The surface our binder covers is mostly loop: a stretch of hydrophobic and aromatic side chains with accessible backbone, running into a strand and bordered by a neighbouring loop. It belongs to a bacterial DUF3850 domain-containing protein, and the binder is a nanobody. Every structure we discuss is a model, and every change in binding comes from prediction, with no measurement behind it.

Here is the target: MSKTHHLKTDHDMFRAVIAGKKTCEIRFDDRGFKVGDTLILKETLYTGEEMKGSESMPLIYTGYEHMTKIKHILRGPVYGLMEGWVILSI

And here is the starting nanobody: QVQLVESGGGLVQAGGSLRLSCAASGSGGRMIYAGWYRQAPGKQREVVATSQPGLPPNYADSVKGRFTISRDNDKNTVDLQMNNLKPEDTADYYCRAVFLDSRGTASDYWGQGTQVTVSS

The two are predicted to dock like this:
């Protein structure tokens, strides 16, 4: 049974995915991603770095979402990708 | 453009209650975030309560169980019910709202603030 994963996605990265320019996700695999799983990318207003640095830039979802599926997984450590990290082809 | 106007602040004795209201006027698109913030003299501004469509409200630990944030979509308002007030709750309270227009542009608005003073 495939799983559905909800991922916070920075505004610029989300727009790149929607435009067809960004076709991968780089994530620490804390949830067991598998090929065929569904990703729900949820656009956020501020980046992760911005949210760490300021109470005035909290987690705000824009409400836009994008559904896609994992086609391939490159698992670290390899090619500079650290252990525990993956590149998900979407 | 959107303008946020707070009301409901004032002087209240410890243990009392106040209801703050934040009314949005004008047209800015869809409200995707609303929050109440406060700033006590000599302190940094802090988040008190936040509301986003489709998510449960979020509260600062110091106010959980005493404060309730609510939204009224028909009136385009965001309220903060404050119960069992303590002297430590004395601050300027600010409403914040973020609107997303049909083009995907976010606009961030703050109210002018309303003073809450809790006397012992």
């Amino acid at each position: 049974m495939s799983k559905t994963h909800h991922l916070k996605t920075d505004h610029d990265m989300f727009r790149a995915v929607i435009a067809g320019k960004k076709t991968c996700e780089i994530r620490f695999d804390d949830r067991g991603f598998k090929v065929g799983d569904t990703l729900i990318l949820k656009e956020t207003l501020y980046t992760g770095e911005e949210m760490k640095g300021s109470e005035s830039m909290p987690l705000i979802y824009t409400g836009y979402e994008h559904m896609t599926k994992i086609k391939h997984i490159l698992r670290g450590p390899v090619y500079g990708l650290m252990e525990g990290w993956v590149i998900l082809s979407i | 453009q959107v303008q946020l106007v707070e009301s409901g602040g004032g002087l209240v004795q410890a243990g009392g209650s106040l209801r703050l209201s934040c009314a949005a006027s004008g047209s800015g698109g869809r409200m995707i975030y609303a929050g109440w913030y406060r700033q006590a003299p000599g302190k940094q501004r802090e988040v008190v309560a936040t509301s986003q469509p489709g998510l449960p409200p979020n509260y600062a630990d110091s106010v959980k169980g005493r404060f309730t944030i609510s939204r009224d979509n028909d009136k385009n308002t965001v309220d903060l019910q404050m119960n069992n007030l303590k002297p430590e709750d004395t601050a300027d309270y600010y409403c914040r709202a973020v609107f997303l227009d049909s083009r995907g542009t976010a606009s961030d608005y703050w109210g002018q603030g309303t003073q809450v003073t809790v006397s012992s």

Numbering simply counts along each chain, without any antibody scheme. At the outset, the binder's I32, Y33, L55, L100 and A106 supply nonpolar contacts, while its R30, Q52 and R96 form hydrogen bonds. Each candidate is made from the best design so far, which we call the template, and compared with it.

We begin with R96E, in CDR3, and the modelled interface deteriorates. The arginine hydrogen-bonds to the target's Y46 and the backbone of its S56. With glutamate, the binder cannot be placed reliably. A shorter, negative side chain probably cannot replace those bonds, so the template stays.

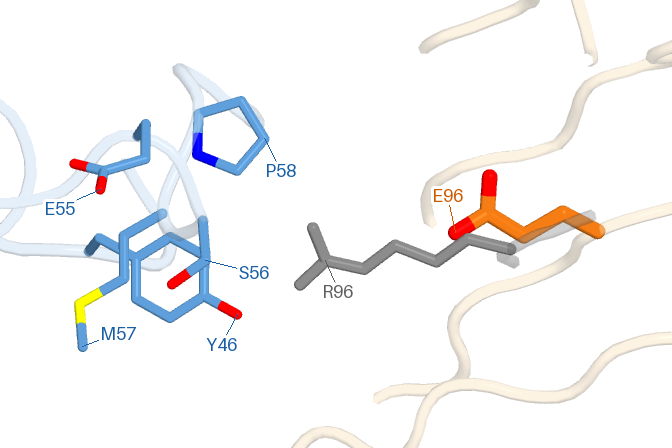
R96E near the target's Y46 and S56, with the old side chain gray, the new one orange and target residues blue. Only one of the repeated predictions is pictured each time, with dashes for its possible hydrogen bonds; the text follows the consensus of the predictions, so the two can differ.

R96Y also makes the modelled interface deteriorate, and we keep arginine. Tyrosine can donate a hydrogen bond, but its rigid ring may be unable to aim at the target's Y46 and S56 as arginine does. The pose is too uncertain to tell.

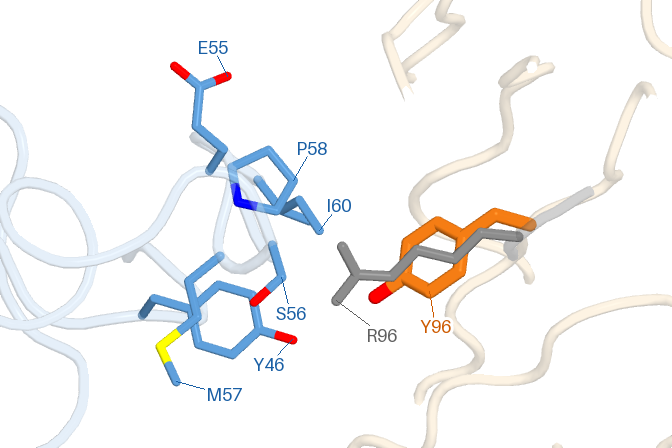
R96Y with the target's Y46, S56 and P58.

Further along CDR3 comes L100D, under which the modelled interface deteriorates. Leucine lies against the target's T62 and Y64, whereas aspartate leaves no dependable pose. Burying a charge against a methyl group and an aromatic ring is likely costly. Leucine stays.

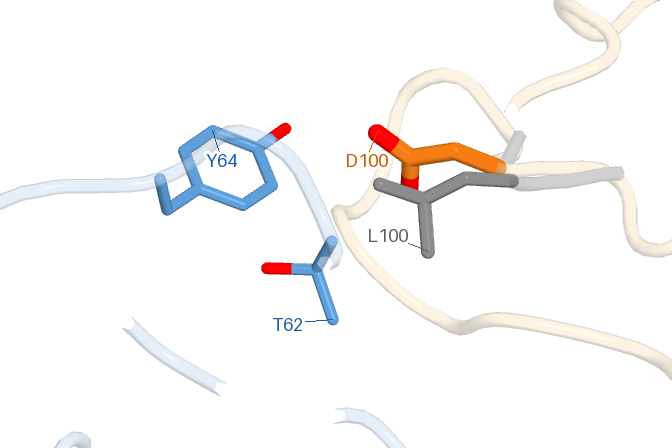
L100D beside the target's T62 and Y64.

Now take R96K and L100A together: the modelled interface deteriorates, and neither is kept. Lysine preserves the charge but has fewer ways to bond to the target's Y46 and S56, and alanine offers less surface to its T62 and Y64. The pose is unresolved, and either edit could be responsible.

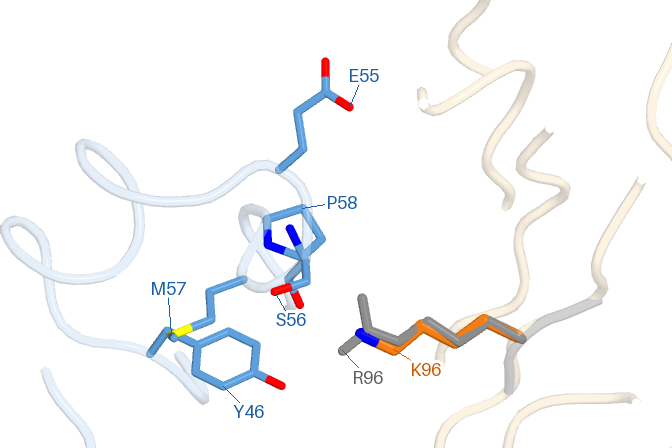
R96K, laid onto the earlier design's pose, near the target's Y46 and S56.

With G104P, still in CDR3, the modelled interface improves. Glycine only grazes the target's R15, while proline rests against H11 in a target helix. The binder's R103 also gains a salt bridge to the target's E43 and contact with its Y64, although the binder's R96 loses its bond to Y46. Proline restricts the backbone, so it may hold the loop in a shape that presents R103. This candidate becomes the template.

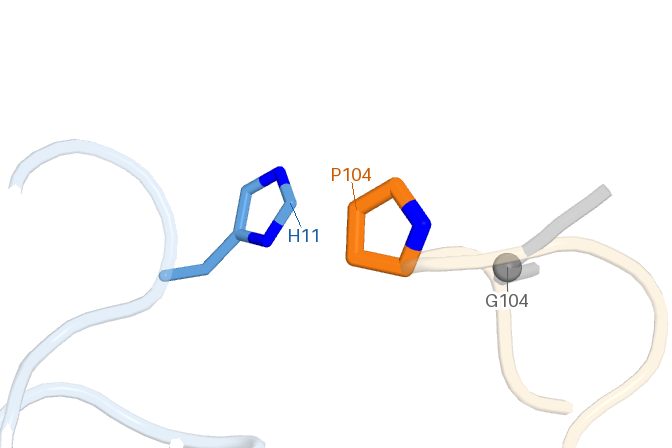
G104P and the target's H11, with the old binder laid onto the new pose.

In CDR1, the edit Y33K makes the modelled interface deteriorate sharply. Tyrosine covers the target's P58 and I60, and with lysine no trustworthy pose emerges. That hydrophobic patch presumably has little to offer a charged amine. We drop the edit.

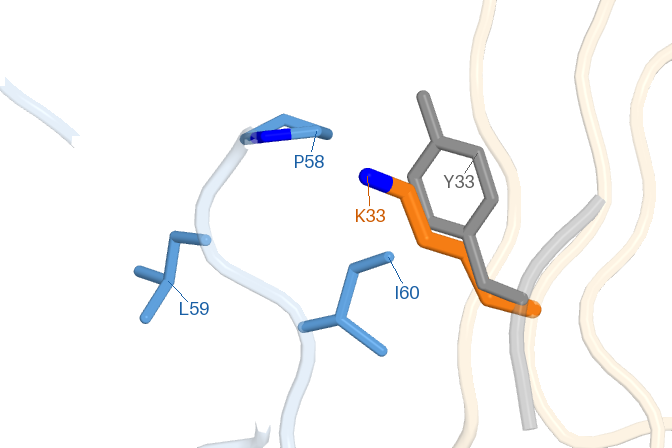
Y33K, laid onto the earlier design's pose, beside the target's P58 and I60.

Next door we have I32T, and the modelled interface deteriorates. Isoleucine sits against the target's I60 and T62, while the threonine candidate has no clear placement. Threonine is branched in the same way, but smaller and polar, which probably suits this site poorly. The template is unchanged.

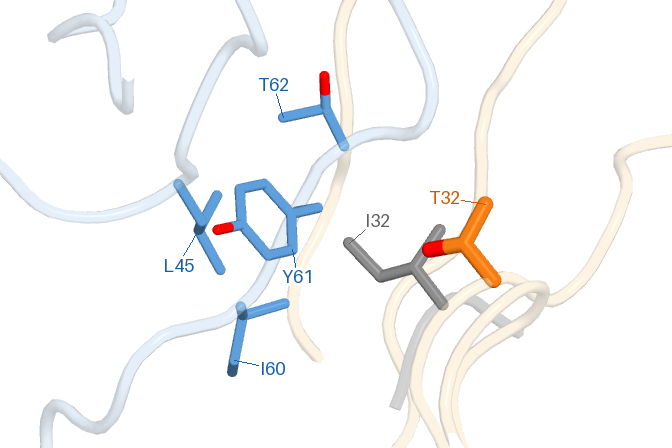
I32T among the target's L45, I60 and T62.

The next candidate pairs P53F with G54F in CDR2, and the modelled interface improves. Neither original residue keeps a steady hold on the target. Now F53 lies over the target's T62 and G63, and F54 reaches its K42, Y61, G63 and E65. A glycine leaves room for a ring to approach, and lysine and glutamate both have nonpolar stems, so added buried surface is a plausible explanation.

The pose also shifts. The binder's R30 gains contact with the target's G63 and Y64, its Y33 leaves P58, and its R96 loses the bond to S56. We cannot divide the credit between the phenylalanines, and both enter the template.

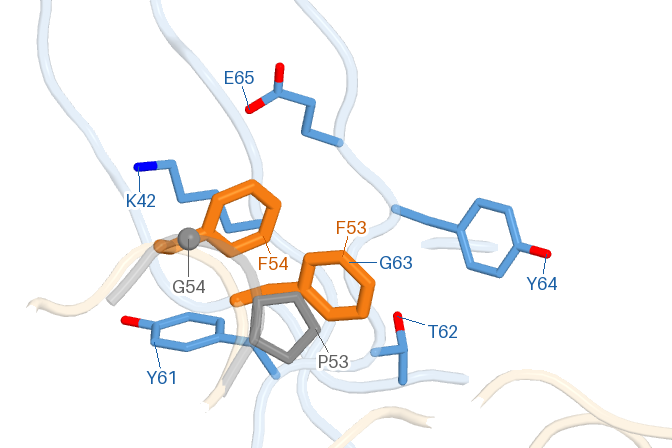
P53F and G54F with the target's K42, Y61, T62, G63 and E65, the old binder laid onto the new pose.

Back in CDR1, R30T causes the modelled interface to deteriorate. Arginine hydrogen-bonds to the target backbone at T62 and G63 and leans on G63 and Y64. Threonine makes no lasting contact, and the binder's P104 comes away from the target's H11. Arginine's reach and hydrogen-bond donors seem to matter, so it stays.

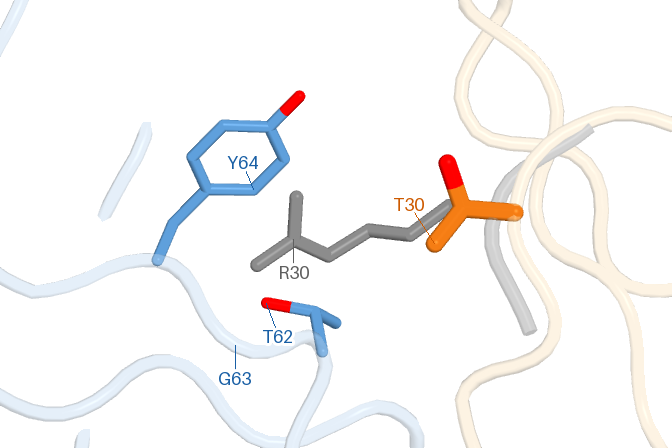
R30T beside the target's T62, G63 and Y64.

What about R30Y? The modelled interface deteriorates here too, and the edit is discarded. Tyrosine is large, yet it replaces none of arginine's contacts with the target's T62, G63 and Y64. Bulk alone appears insufficient without a flexible, charged tip.

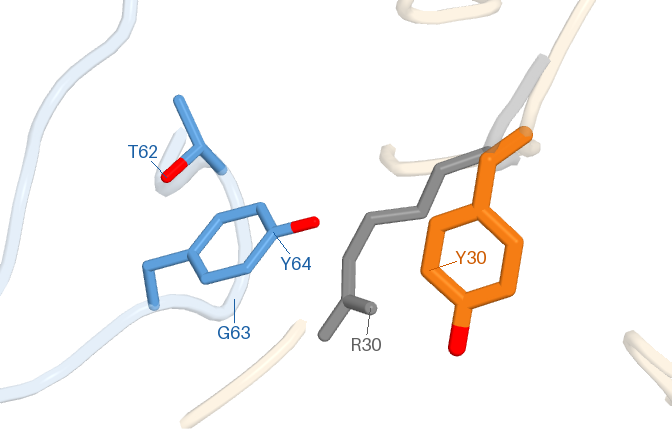
R30Y near the target's T62, G63 and Y64.

With L55R in CDR2, the modelled interface deteriorates. Leucine touches the target's Y61, and arginine touches both Y61 and L59, so the contacts alone do not explain the loss. Perhaps a long, charged side chain is awkward beside these hydrophobic residues. We retain leucine.

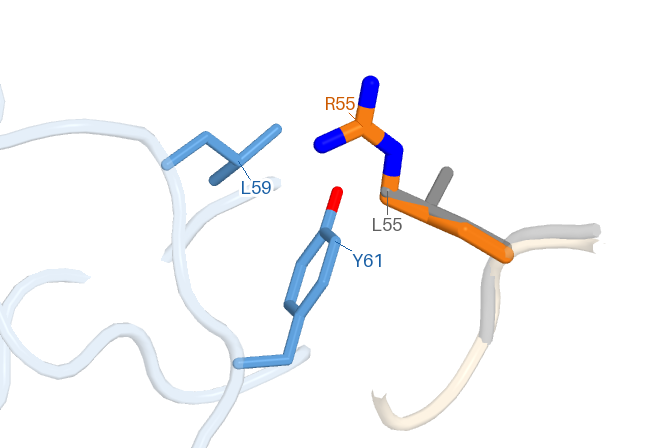
L55R against the target's L59 and Y61.

I32V leaves the modelled interface about the same. Valine preserves the contacts with the target's I60 and T62, and the binder's R103 picks up the target's H11. Since valine is close to threonine in shape, polarity looks like the likelier problem with I32T. With no clear gain, the template keeps isoleucine.

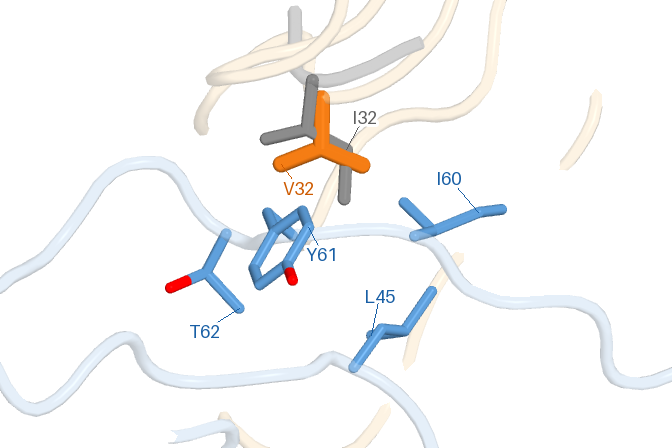
I32V among the target's L45, I60 and T62.

Combine I32L with P104K, and the modelled interface deteriorates. Leucine holds the target's I60 and T62 and adds L45. Lysine still meets the target's H11, but brings a positive charge close to its R15. Repulsion or the loss of proline's stiffness could be the cause, though we cannot exclude the leucine. Neither edit goes forward.

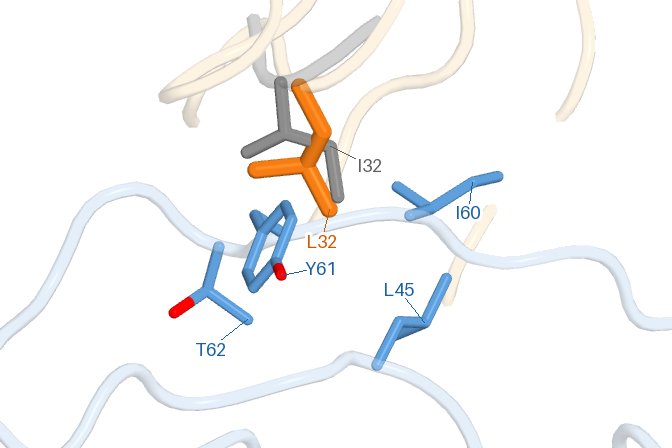
I32L with the target's L45, I60 and T62.

For Y33L, the modelled interface improves. Tyrosine by now contacts only the target's I60, and leucine does the same, while the binder's R30 loses its contact with G63. These contacts do not account for the gain. Given the lysine result, one reading is that I60 prefers a compact, wholly nonpolar partner. This is our new template.

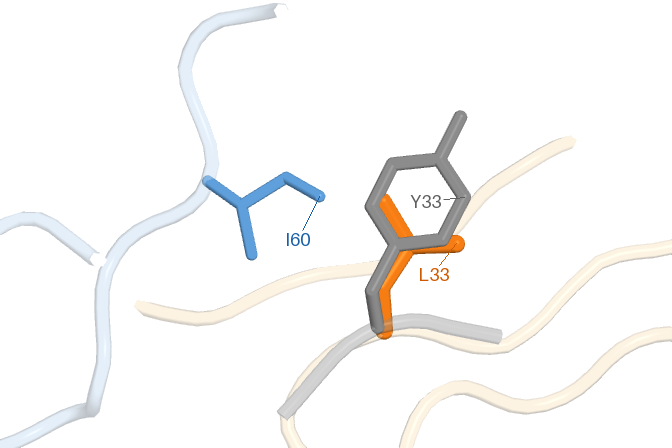
Y33L beside the target's I60.

L55Q together with P104H leaves the modelled interface essentially level. Glutamine keeps leucine's contact with the target's Y61. Histidine, where proline simply touched the target's H11, hydrogen-bonds to H11 and the L45 backbone and nestles against both residues. The binder's R30 regains G63, but its R103 loses the salt bridge to E43 and the contact with Y64. Gains and losses may cancel, and neither edit is tested alone. The template stands.

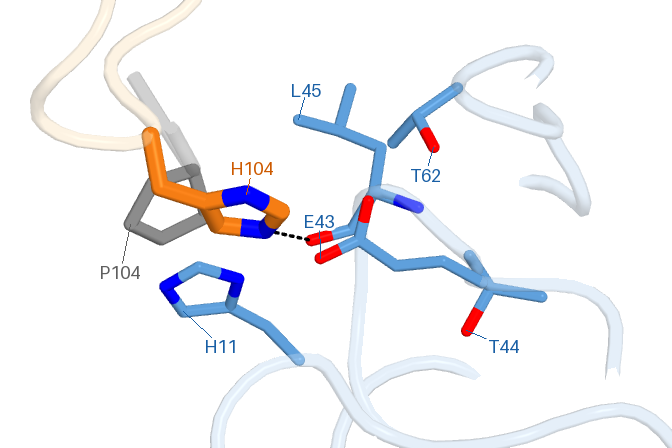
P104H with the target's H11, E43 and L45.

R30Y returns on this newer template, and the modelled interface deteriorates. Arginine's remaining contact is with the target's Y64, and tyrosine trades that for a faint brush with T62. Even without its backbone bonds, arginine seems better able to reach that ring, and we keep it.

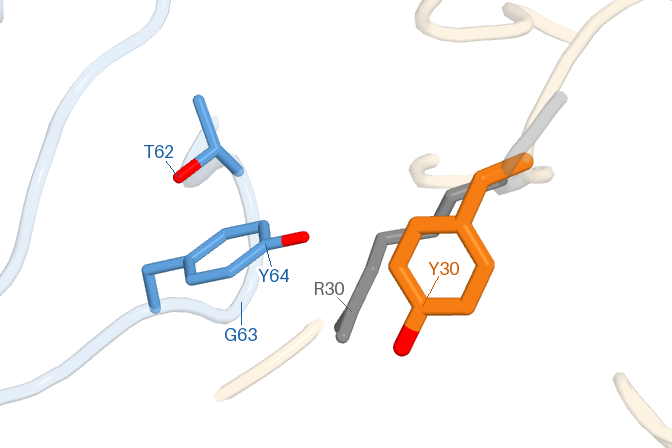
R30Y on the newer template, near the target's T62, G63 and Y64.

Under R103K in CDR3, the modelled interface deteriorates. Arginine pairs with the target's E43 and lies against its Y64, while lysine merely skims R15. The binder's R30 recovers contact and a backbone bond with G63, apparently too little to compensate. The charge is unchanged, so arginine's flat, branched tip is probably what serves both acid and ring. It stays.

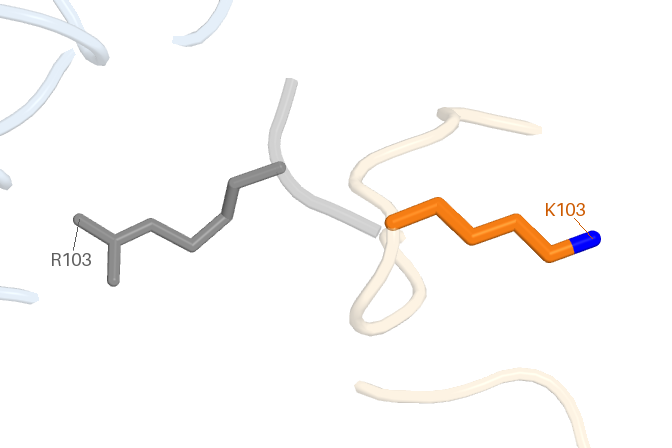
R103K, with the old binder laid onto the new pose and no target residue close enough to be drawn.

Then L55Y, and the modelled interface deteriorates by a wide margin. Like arginine before it, tyrosine keeps leucine's contact with the target's Y61 and adds L59. The contacts give no clear reason for the drop, but both larger residues fare worse, which suggests limited room. Leucine remains.

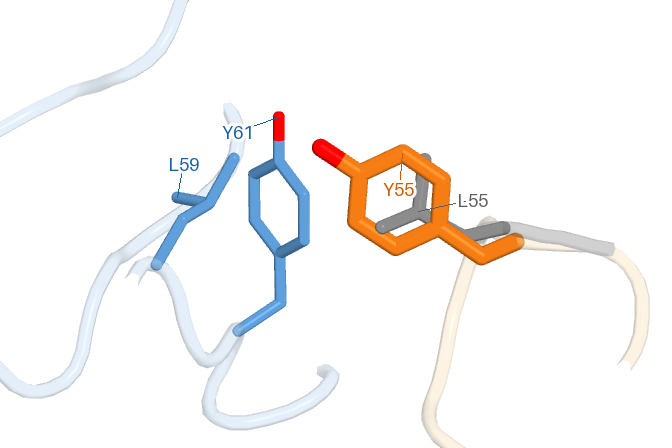
L55Y against the target's L59 and Y61.

The best design overall therefore carries Y33L, P53F, G54F and G104P. Its modelled interface is much improved over the start, though predicted with only moderate confidence.

Here is its sequence: QVQLVESGGGLVQAGGSLRLSCAASGSGGRMILAGWYRQAPGKQREVVATSQFFLPPNYADSVKGRFTISRDNDKNTVDLQMNNLKPEDTADYYCRAVFLDSRPTASDYWGQGTQVTVSS

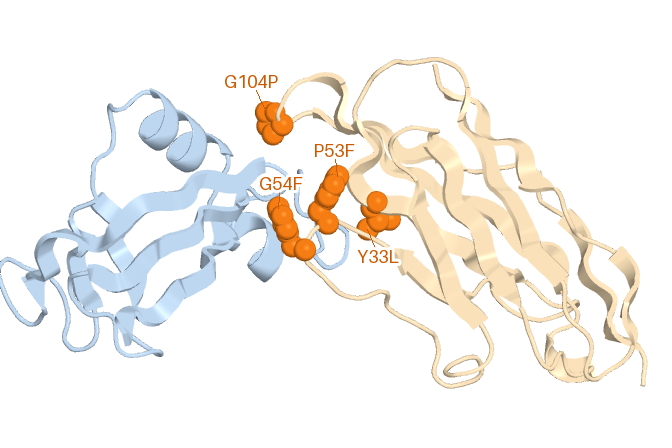
The whole final complex, with the target pale blue, the binder pale orange and side chains that differ from the start as orange spheres.

So what does this target want? The predictions favor nonpolar cover along its loop from L59 to G63. On the binder, that means isoleucine or valine at 32 against I60 and T62, leucine at 33 against I60, leucine at 55 against Y61, and leucine at 100 against T62. They favor the phenylalanines at 53 and 54 as a pair, extending that cover to the target's K42 and E65. The binder's Q52, which bonds to the backbone of L59 and Y61, and its A106, which touches L45, contribute contacts but are untested.

Around that core, the predictions favor arginines at binder positions 30 and 103, both against the target's Y64, with R103 also pairing with E43. Proline at 104 meets the target's H11 and may steady the loop. Arginine is preferred at 96 in the starting pose, although its contacts later disappear.

They disfavor charge at binder positions 33 and 100, a hydroxyl at 32, larger side chains at 55, lysine in place of R103, and possibly a positive charge at 104, near the target's R15. And touching more target residues is not enough: the predictions favor side chains whose size and polarity suit the patch they cover.